The target is a DUF2237 domain-containing protein, a name that marks it as carrying a domain of unknown function. The site in question is made mostly of loops, together with a short stretch of strand and the edge of a helix, and it presents a mixture of aromatic, polar and charged side chains. The binder is a 63-residue miniprotein of three helices. All the structures and binding effects described here come from computation, and none is an experimental finding.

The target sequence is: MENSRNVLGNELEICCGSPVTGWYRNGKCETNLSDRGAHVICAEMTAEFLEFTKAQGNDLSTPAPMFDFPGLQPGDRWCLCASRWKEALDAGVAPPVVLPATEESALNYVSLEELKQNALDV

The starting binder is: NPEIRRLSRELEEAGQDLAAKQDYAPAIMHAMKRQVAALRSDADKIALLRENIEIVREMLRQQ

Predicted complex (target, then binder):
Amino acid sequence: MENSRNVLGNELEICCGSPVTGWYRNGKCETNLSDRGAHVICAEMTAEFLEFTKAQGNDLSTPAPMFDFPGLQPGDRWCLCASRWKEALDAGVAPPVVLPATEESALNYVSLEELKQNALDV
Amino acid sequence: NPEIRRLSRELEEAGQDLAAKQDYAPAIMHAMKRQVAALRSDADKIALLRENIEIVREMLRQQ
Repeated sequence: MENSRNVLGNELEICCGSPVTGWYRNGKCETNLSDRGAHVICAEMTAEFLEFTKAQGNDLSTPAPMFDFPGLQPGDRWCLCASRWKEALDAGVAPPVVLPATEESALNYVSLEELKQNALDV
Repeated sequence: NPEIRRLSRELEEAGQDLAAKQDYAPAIMHAMKRQVAALRSDADKIALLRENIEIVREMLRQQ
């Protein structure tokens, strides 16, 4: 298996296994050419972000039990579309990011400095 | 079964369109794939695939 790299240049770490996230449903923010949303930024949900992104048409808080999606709560971690994180950043409500769990292609959308300014301390 | 293959491709393409803007889409697509795989008959798989395609297309219309 090829090792995906994070934005720090190291091996990509798990973002979250419960609720499970990631394009491959393996808890990592890995991506491929079919991932049109680039679900590569591991972010920790805040109430402000969940409200904002829902208003933008990206509802992560409403449960969908028929599809085993419980709805996200503040404190949950999720592999976000890079453009959705950038949208929140531009509006001043970007959720904190987990840099070791954020896949390197996020840098095609935002700078490492922007990610670091919003990073959780580990 | 060629109809299952065709409907599966159609669902996958609609799901990728949903995933372009919706962060829950990978979870929904995974659940839908698992639910179809659990059915034993081709007729039941076809019916569920058609229902799932309509669900995803309605989600796309609502964004």

At the outset, the binder's first helix lies against the target's Trp23 and Arg36. The loop that follows reaches toward the target's His39, Asn58 and the strand from Trp78 to Cys81, while the second and third helices meet the target's Phe67. Each step makes substitutions in the running best, which to begin with is this starting design.

The first step changes the binder's glutamine 22 to histidine and methionine 32 to tyrosine. Gln22, in the loop, hydrogen-bonds to the backbone of the target's Gly57, and Met32, in the second helix, rests on the target's Phe67. Predicted binding holds steady, and the running best stays. His22 bonds through its backbone to the target's His39, while Tyr32 keeps the Phe67 contact. The binder's Tyr24 gains contact with the target's Ala64, but its Asp23 loses a hydrogen bond to His39, so gains and losses may simply cancel.

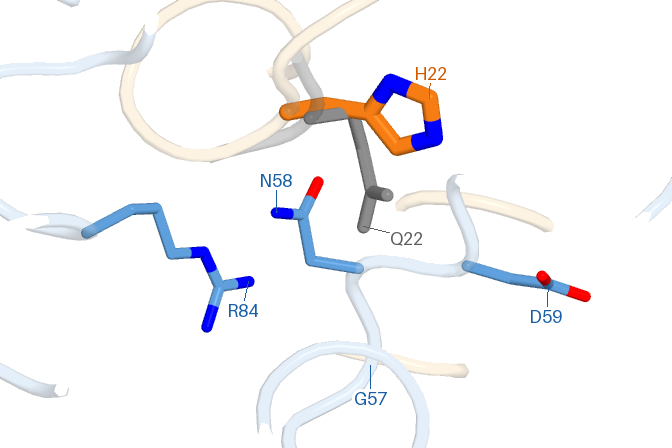
Glutamine 22 to histidine near the target's Gly57, Asn58, Asp59 and Arg84, with the old side chain gray, the new one orange and target residues blue. The close-ups each come from a single predicted structure, whose polar contacts are dashed; only those that persist from model to model count as bonds in the text.

The next step pairs aspartate 17 to lysine with methionine 32 to tyrosine. Asp17, in the first helix, forms a salt bridge with the target's Arg36, and Met32 lies on Phe67. The modelled interface is likely far worse than that of the running best, and the binder cannot be placed reliably. Since Tyr32 was tolerated in the previous pair, suspicion falls on Lys17, which replaces an attraction to Arg36 with a like charge, though it is never tested alone.

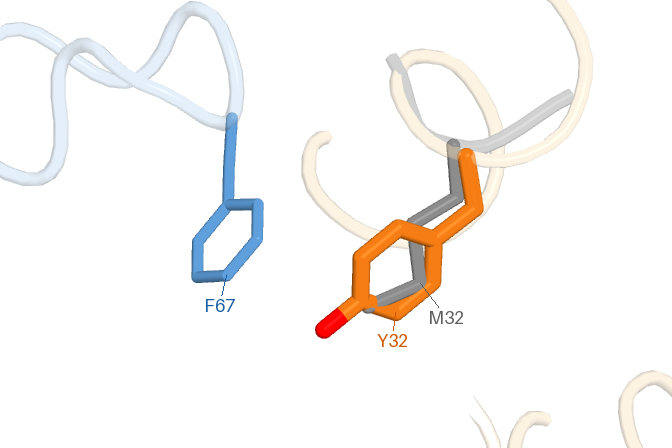
Methionine 32 to tyrosine beside the target's Phe67.

Now aspartate 23 goes to proline and methionine 59 to leucine. The binder's Asp23 hydrogen-bonds to the target's His39, Asn58 and the backbone of Cys81, uses its own backbone to bond to Asn58 and Trp78, and nestles against Leu60 and Leu80. Met59, in the third helix, only grazes Phe67. This variant is predicted to bind far less avidly than the running best, and no trustworthy pose emerges. Proline has neither a carboxylate nor a backbone NH, so it would plausibly dismantle that network, although a contribution from Leu59 cannot be excluded.

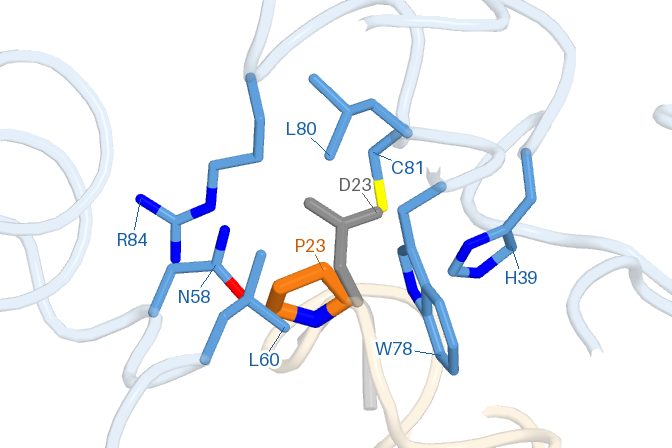
Aspartate 23 to proline, laid onto the earlier design's pose among the target's His39, Asn58, Trp78 and Cys81.

Isoleucine 55 to methionine alters a third-helix residue that sits against the target's Phe67. We would expect binding on par with the running best's, so the substitution is not kept. Met55 makes the same contact, which suggests that either hydrophobic side chain can cover this part of the ring.

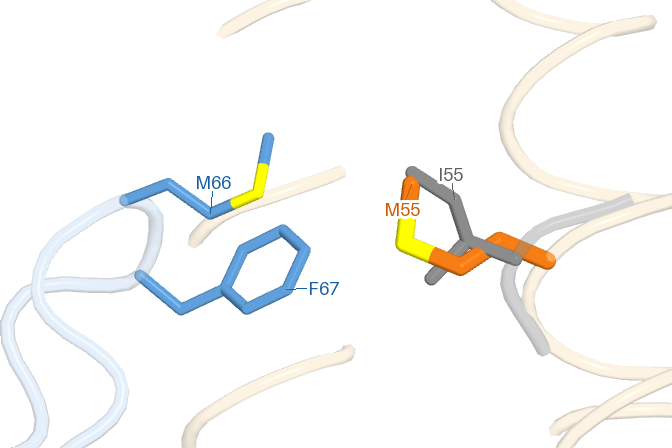
Isoleucine 55 to methionine near the target's Met66 and Phe67.

In the second helix, histidine 30 to tyrosine replaces a ring that leans on the target's Arg25. The prediction places the variant level with the running best, which is retained. Tyr30 leans on Arg25 too. Flat rings commonly stack against arginine, and the larger one apparently adds little.

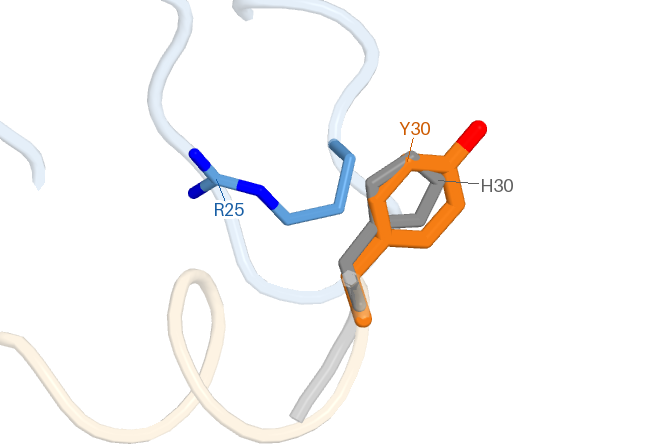
Histidine 30 to tyrosine beside the target's Arg25.

Proline 26 to serine and alanine 27 to tryptophan come together, near the start of the second helix. Pro26 fits against the target's Trp23 and His39, and Ala27 against its Trp78. The pair may make the binder less potent than the running best, according to the model. Ser26 keeps the Trp23 contact and bonds to Arg25, while Trp27 spreads across the target's Pro19, Val20, Arg25, Asp68, Phe69, Pro70 and Trp78 and bonds to the Phe67 backbone. Yet the binder's Ala19 and Asp23 both lose hydrogen bonds to His39. Perhaps the bulky ring, or the loss of proline's rigidity, unseats the loop. A longer list of contacts need not mean a better fit.

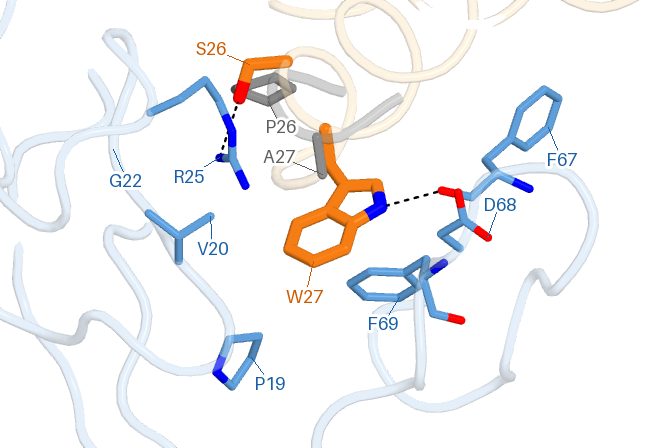
Alanine 27 to tryptophan and proline 26 to serine, with the target's Pro19, Val20, Arg25, Phe67, Asp68 and Phe69.

Next come arginine 34 to glutamate and glutamine 63 to glutamate. The binder's Arg34 forms a salt bridge with the target's Asp68, and Gln63, at the end of the chain, brushes the target's Gly57. Modelled binding drops, and the pose becomes uncertain. Setting a glutamate opposite Asp68 is a plausible cause, but the two substitutions cannot be separated.

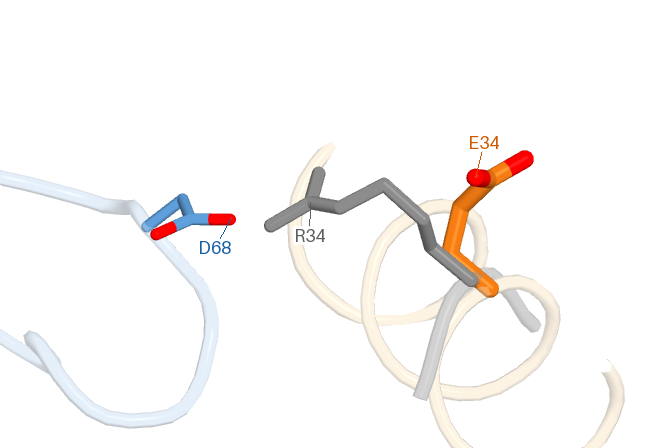
Arginine 34 to glutamate opposite the target's Asp68.

Asparagine 52 to tyrosine changes a third-helix residue that has no consistent contact with the target. The modelled interface is likely better than that of the running best, and this design takes its place. Tyr52 reaches the target's Phe67, while the binder's Ile55 gives up its contact there. With only one substitution made, the credit belongs to tyrosine, probably because its ring covers the phenylalanine in a way that a short, polar asparagine cannot.

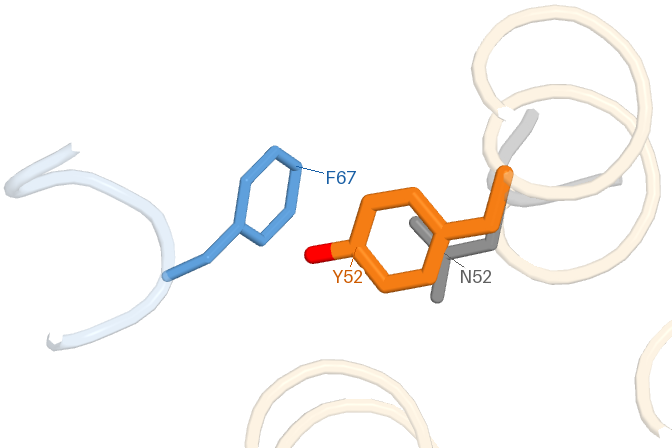
Asparagine 52 to tyrosine beside the target's Phe67.

With Tyr52 in place, glutamine 22 goes to leucine and tyrosine 24 to valine. Gln22 bonds to the target's Gly57 backbone, and Tyr24 rests on its Phe69. The variant is predicted to bind more avidly than the running best, so both substitutions are carried forward. Leu22 settles against the target's Asn58, Val24 maintains the Phe69 contact, and the binder's Gln63 now bonds to the Gly57 backbone. The pair may improve nonpolar packing while Gln63 takes over the vacated hydrogen bond, but neither substitution can be credited alone.

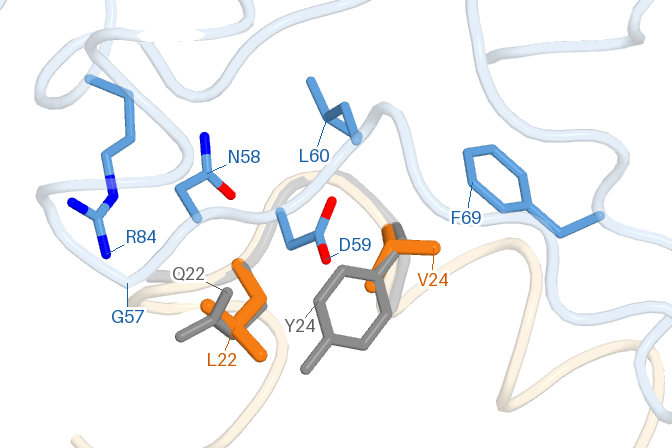
Glutamine 22 to leucine and tyrosine 24 to valine, with the target's Gly57, Asn58, Asp59 and Phe69.

Methionine 32 to valine returns to a second-helix position lying on the target's Phe67. Here we would expect binding to be weaker than the running best's. Val32 still touches Phe67, and the binder's Tyr52 even gains contact with the target's Met66, so the contacts alone do not explain the decline. Valine has less reach than methionine or the tyrosine tolerated earlier, and its branching suits a helix poorly. Either feature could matter.

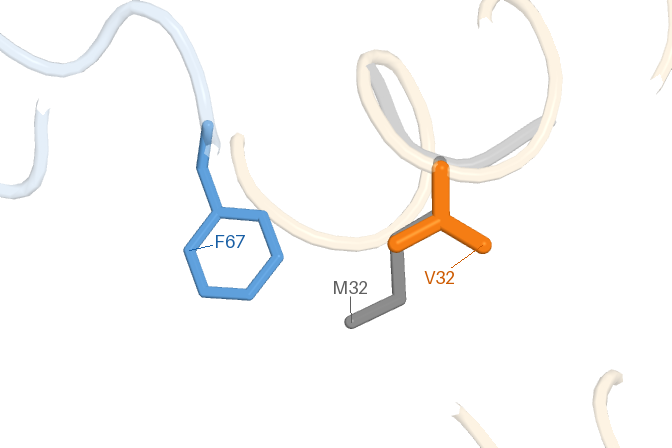
Methionine 32 to valine beside the target's Phe67.

The following step combines alanine 19 to leucine with methionine 32 to proline. Ala19, in the first helix, tucks against the target's Trp23 and bonds through its backbone to His39, while Met32 covers Phe67. The prediction puts this variant far below the running best, with no dependable binding geometry. Both substitutions are suspect, since leucine may crowd a space that fits a methyl group, and proline interrupts the hydrogen bonding within a helix.

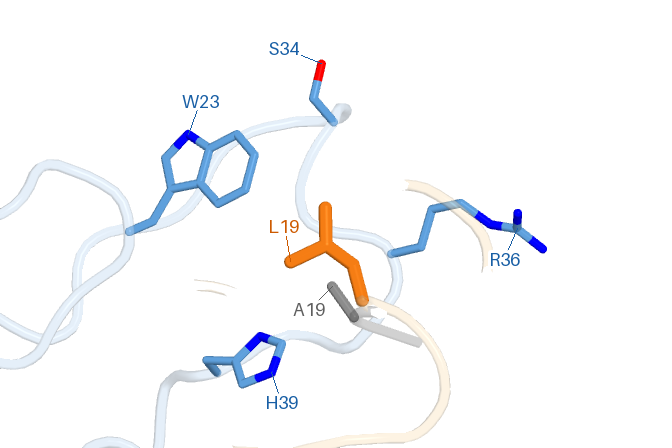
Alanine 19 to leucine near the target's Trp23, Ser34, Arg36 and His39.

Glutamine 63 to lysine alters the binder's C-terminal residue, which by now hydrogen-bonds to both the target's Gly57 backbone and its Arg84. The model suggests that this leaves the binder less potent than the running best. Lys63 loses both bonds and only skims Gly57. A glutamine amide can both donate and accept hydrogen bonds, whereas the lysine side chain only donates, and its positive charge is probably unwelcome near Arg84.

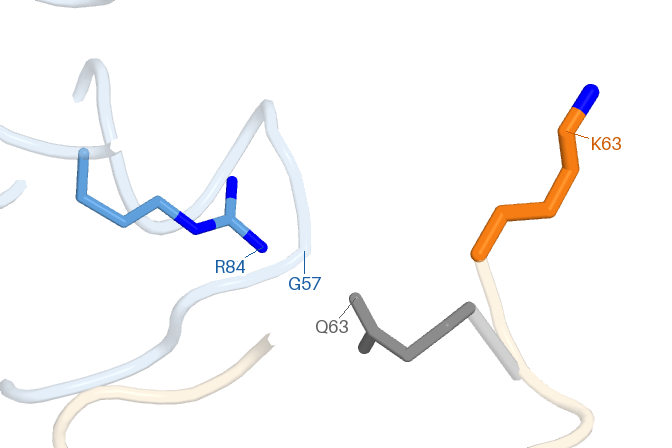
Glutamine 63 to lysine near the target's Gly57 and Arg84.

Then glutamine 16 goes to lysine and leucine 22 to methionine. Gln16, in the first helix, hydrogen-bonds to the target's Arg36, and Leu22 lies against its Asn58. Predicted binding rises, making this the new running best. Lys16 lies along the target's Ser34 and Arg36, despite the like charge, and Met22 makes only glancing contacts with His39, Gly57, Asn58, Asp59 and Cys81. These contacts offer no clear explanation for the gain, and it cannot be assigned to either substitution.

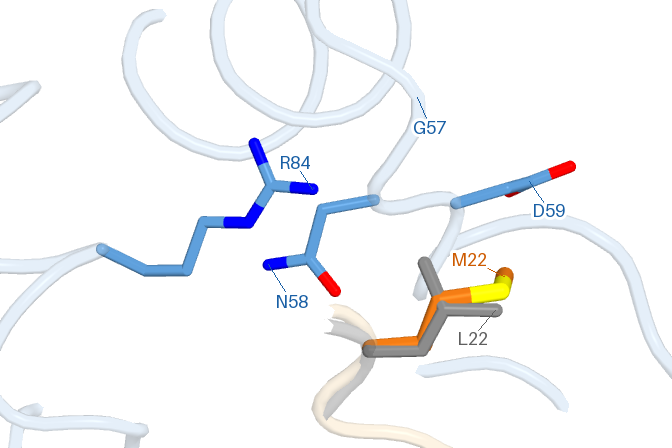
Leucine 22 to methionine near the target's Gly57, Asn58, Asp59 and Arg84.

Isoleucine 28 to threonine changes another second-helix residue resting on the target's Phe67. The modelled interface is likely worse than that of the running best. Thr28 keeps the contact, but it is smaller and brings a hydroxyl to a nonpolar surface, so it probably buries the ring less effectively.

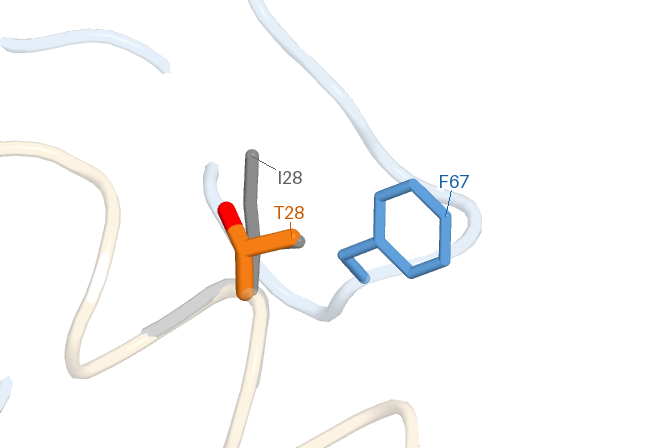
Isoleucine 28 to threonine beside the target's Phe67.

Aspartate 23 to arginine is tried along with proline 26 to glutamate. Asp23 holds its hydrogen bonds to the target's His39, Asn58, Trp78 and Cys81, and Pro26 sits against Trp23 and His39. The variant is expected to bind far less avidly than the running best, and the model finds no convincing pose. A long, positive arginine seems ill suited to a pocket that fits a short carboxylate, and glutamate puts a charge where proline met aromatic rings. Either could be responsible.

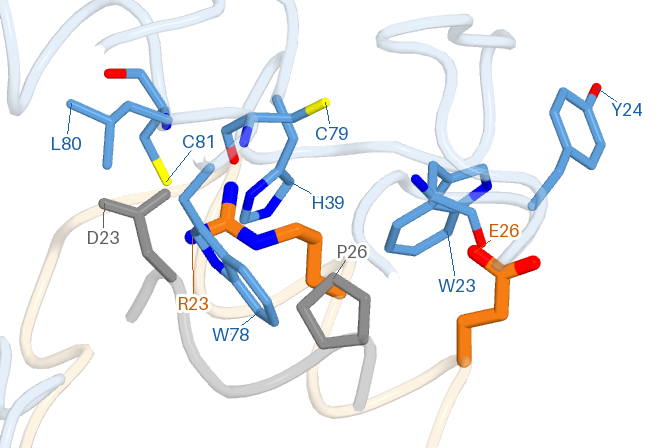
Aspartate 23 to arginine and proline 26 to glutamate, laid onto the earlier design's pose near the target's Trp23, His39, Trp78 and Cys81.

Lysine 16 to leucine and alanine 20 to leucine both fall in the first helix. Lys16 lies along the target's Ser34 and Arg36, and Ala20 touches Arg36. We would expect weaker binding than the running best's. Leu16 contacts Trp23 and Ser34, Leu20 stays on Arg36, and the binder's Gln63 loses its bond to Arg84. Two branched, nonpolar side chains may fit this polar edge poorly and shift the binder slightly. Removing the like charge beside Arg36 is evidently not enough to make this pair favorable.

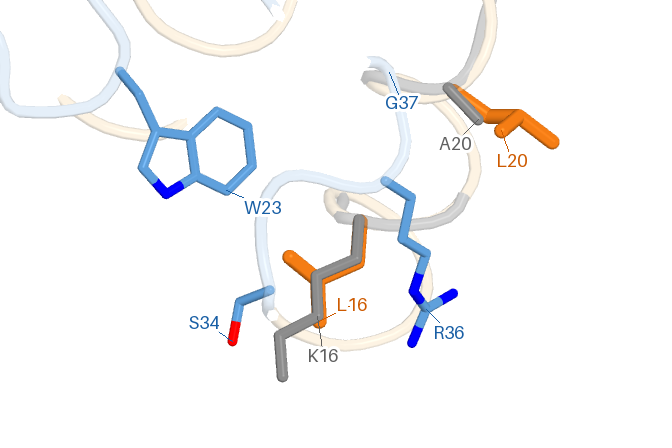
Lysine 16 to leucine and alanine 20 to leucine, with the target's Trp23, Ser34, Arg36 and Gly37.

The best design overall carries Lys16, Met22, Val24 and Tyr52. It is predicted to bind far better than the starting design, and its interface is modelled with confidence.

Its sequence is: NPEIRRLSRELEEAGKDLAAKMDVAPAIMHAMKRQVAALRSDADKIALLREYIEIVREMLRQQ

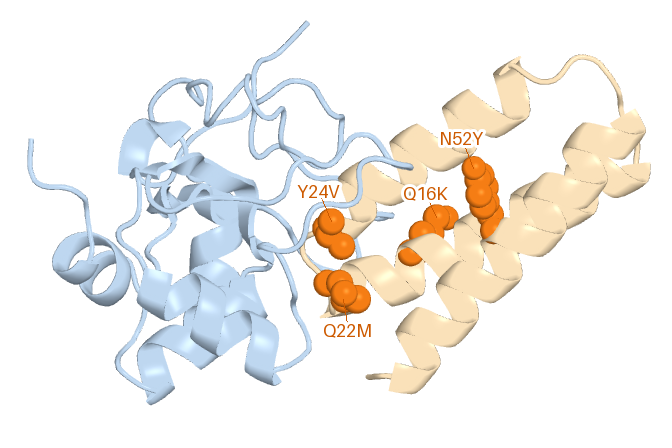
The whole final complex, with the target pale blue, the binder pale orange and the side chains that differ from the start shown as orange spheres.

The predictions favor a binder that surrounds the target's Phe67 with substantial nonpolar side chains. Isoleucine at binder position 28, methionine at 32 and tyrosine at 52 have the clearest support, since each outperforms an alternative in a single substitution. The predictions also favor keeping Asp23 in its hydrogen-bonded pocket among the target's His39, Asn58, Trp78 and Cys81, with compact Ala19, Ala20, Pro26 and Ala27 nearby, although that evidence comes from paired substitutions.

Around this core, the favored design meets the target's Arg36 with acidic Glu13 and Asp17, and uses the amide of Gln63 to bridge the target's Gly57 and Arg84. Valine at 24 suffices against the target's Phe69, and Lys16 and Met22 are favored as a pair. Position 30 accepts histidine or tyrosine, and position 55 accepted isoleucine or methionine in the starting design. The predictions argue against smaller or more polar side chains at 28 and 32, lysine at 63 and, less certainly, charge reversals at 17, 23 or 34, proline at 23 or 32, and added bulk where an alanine already fits.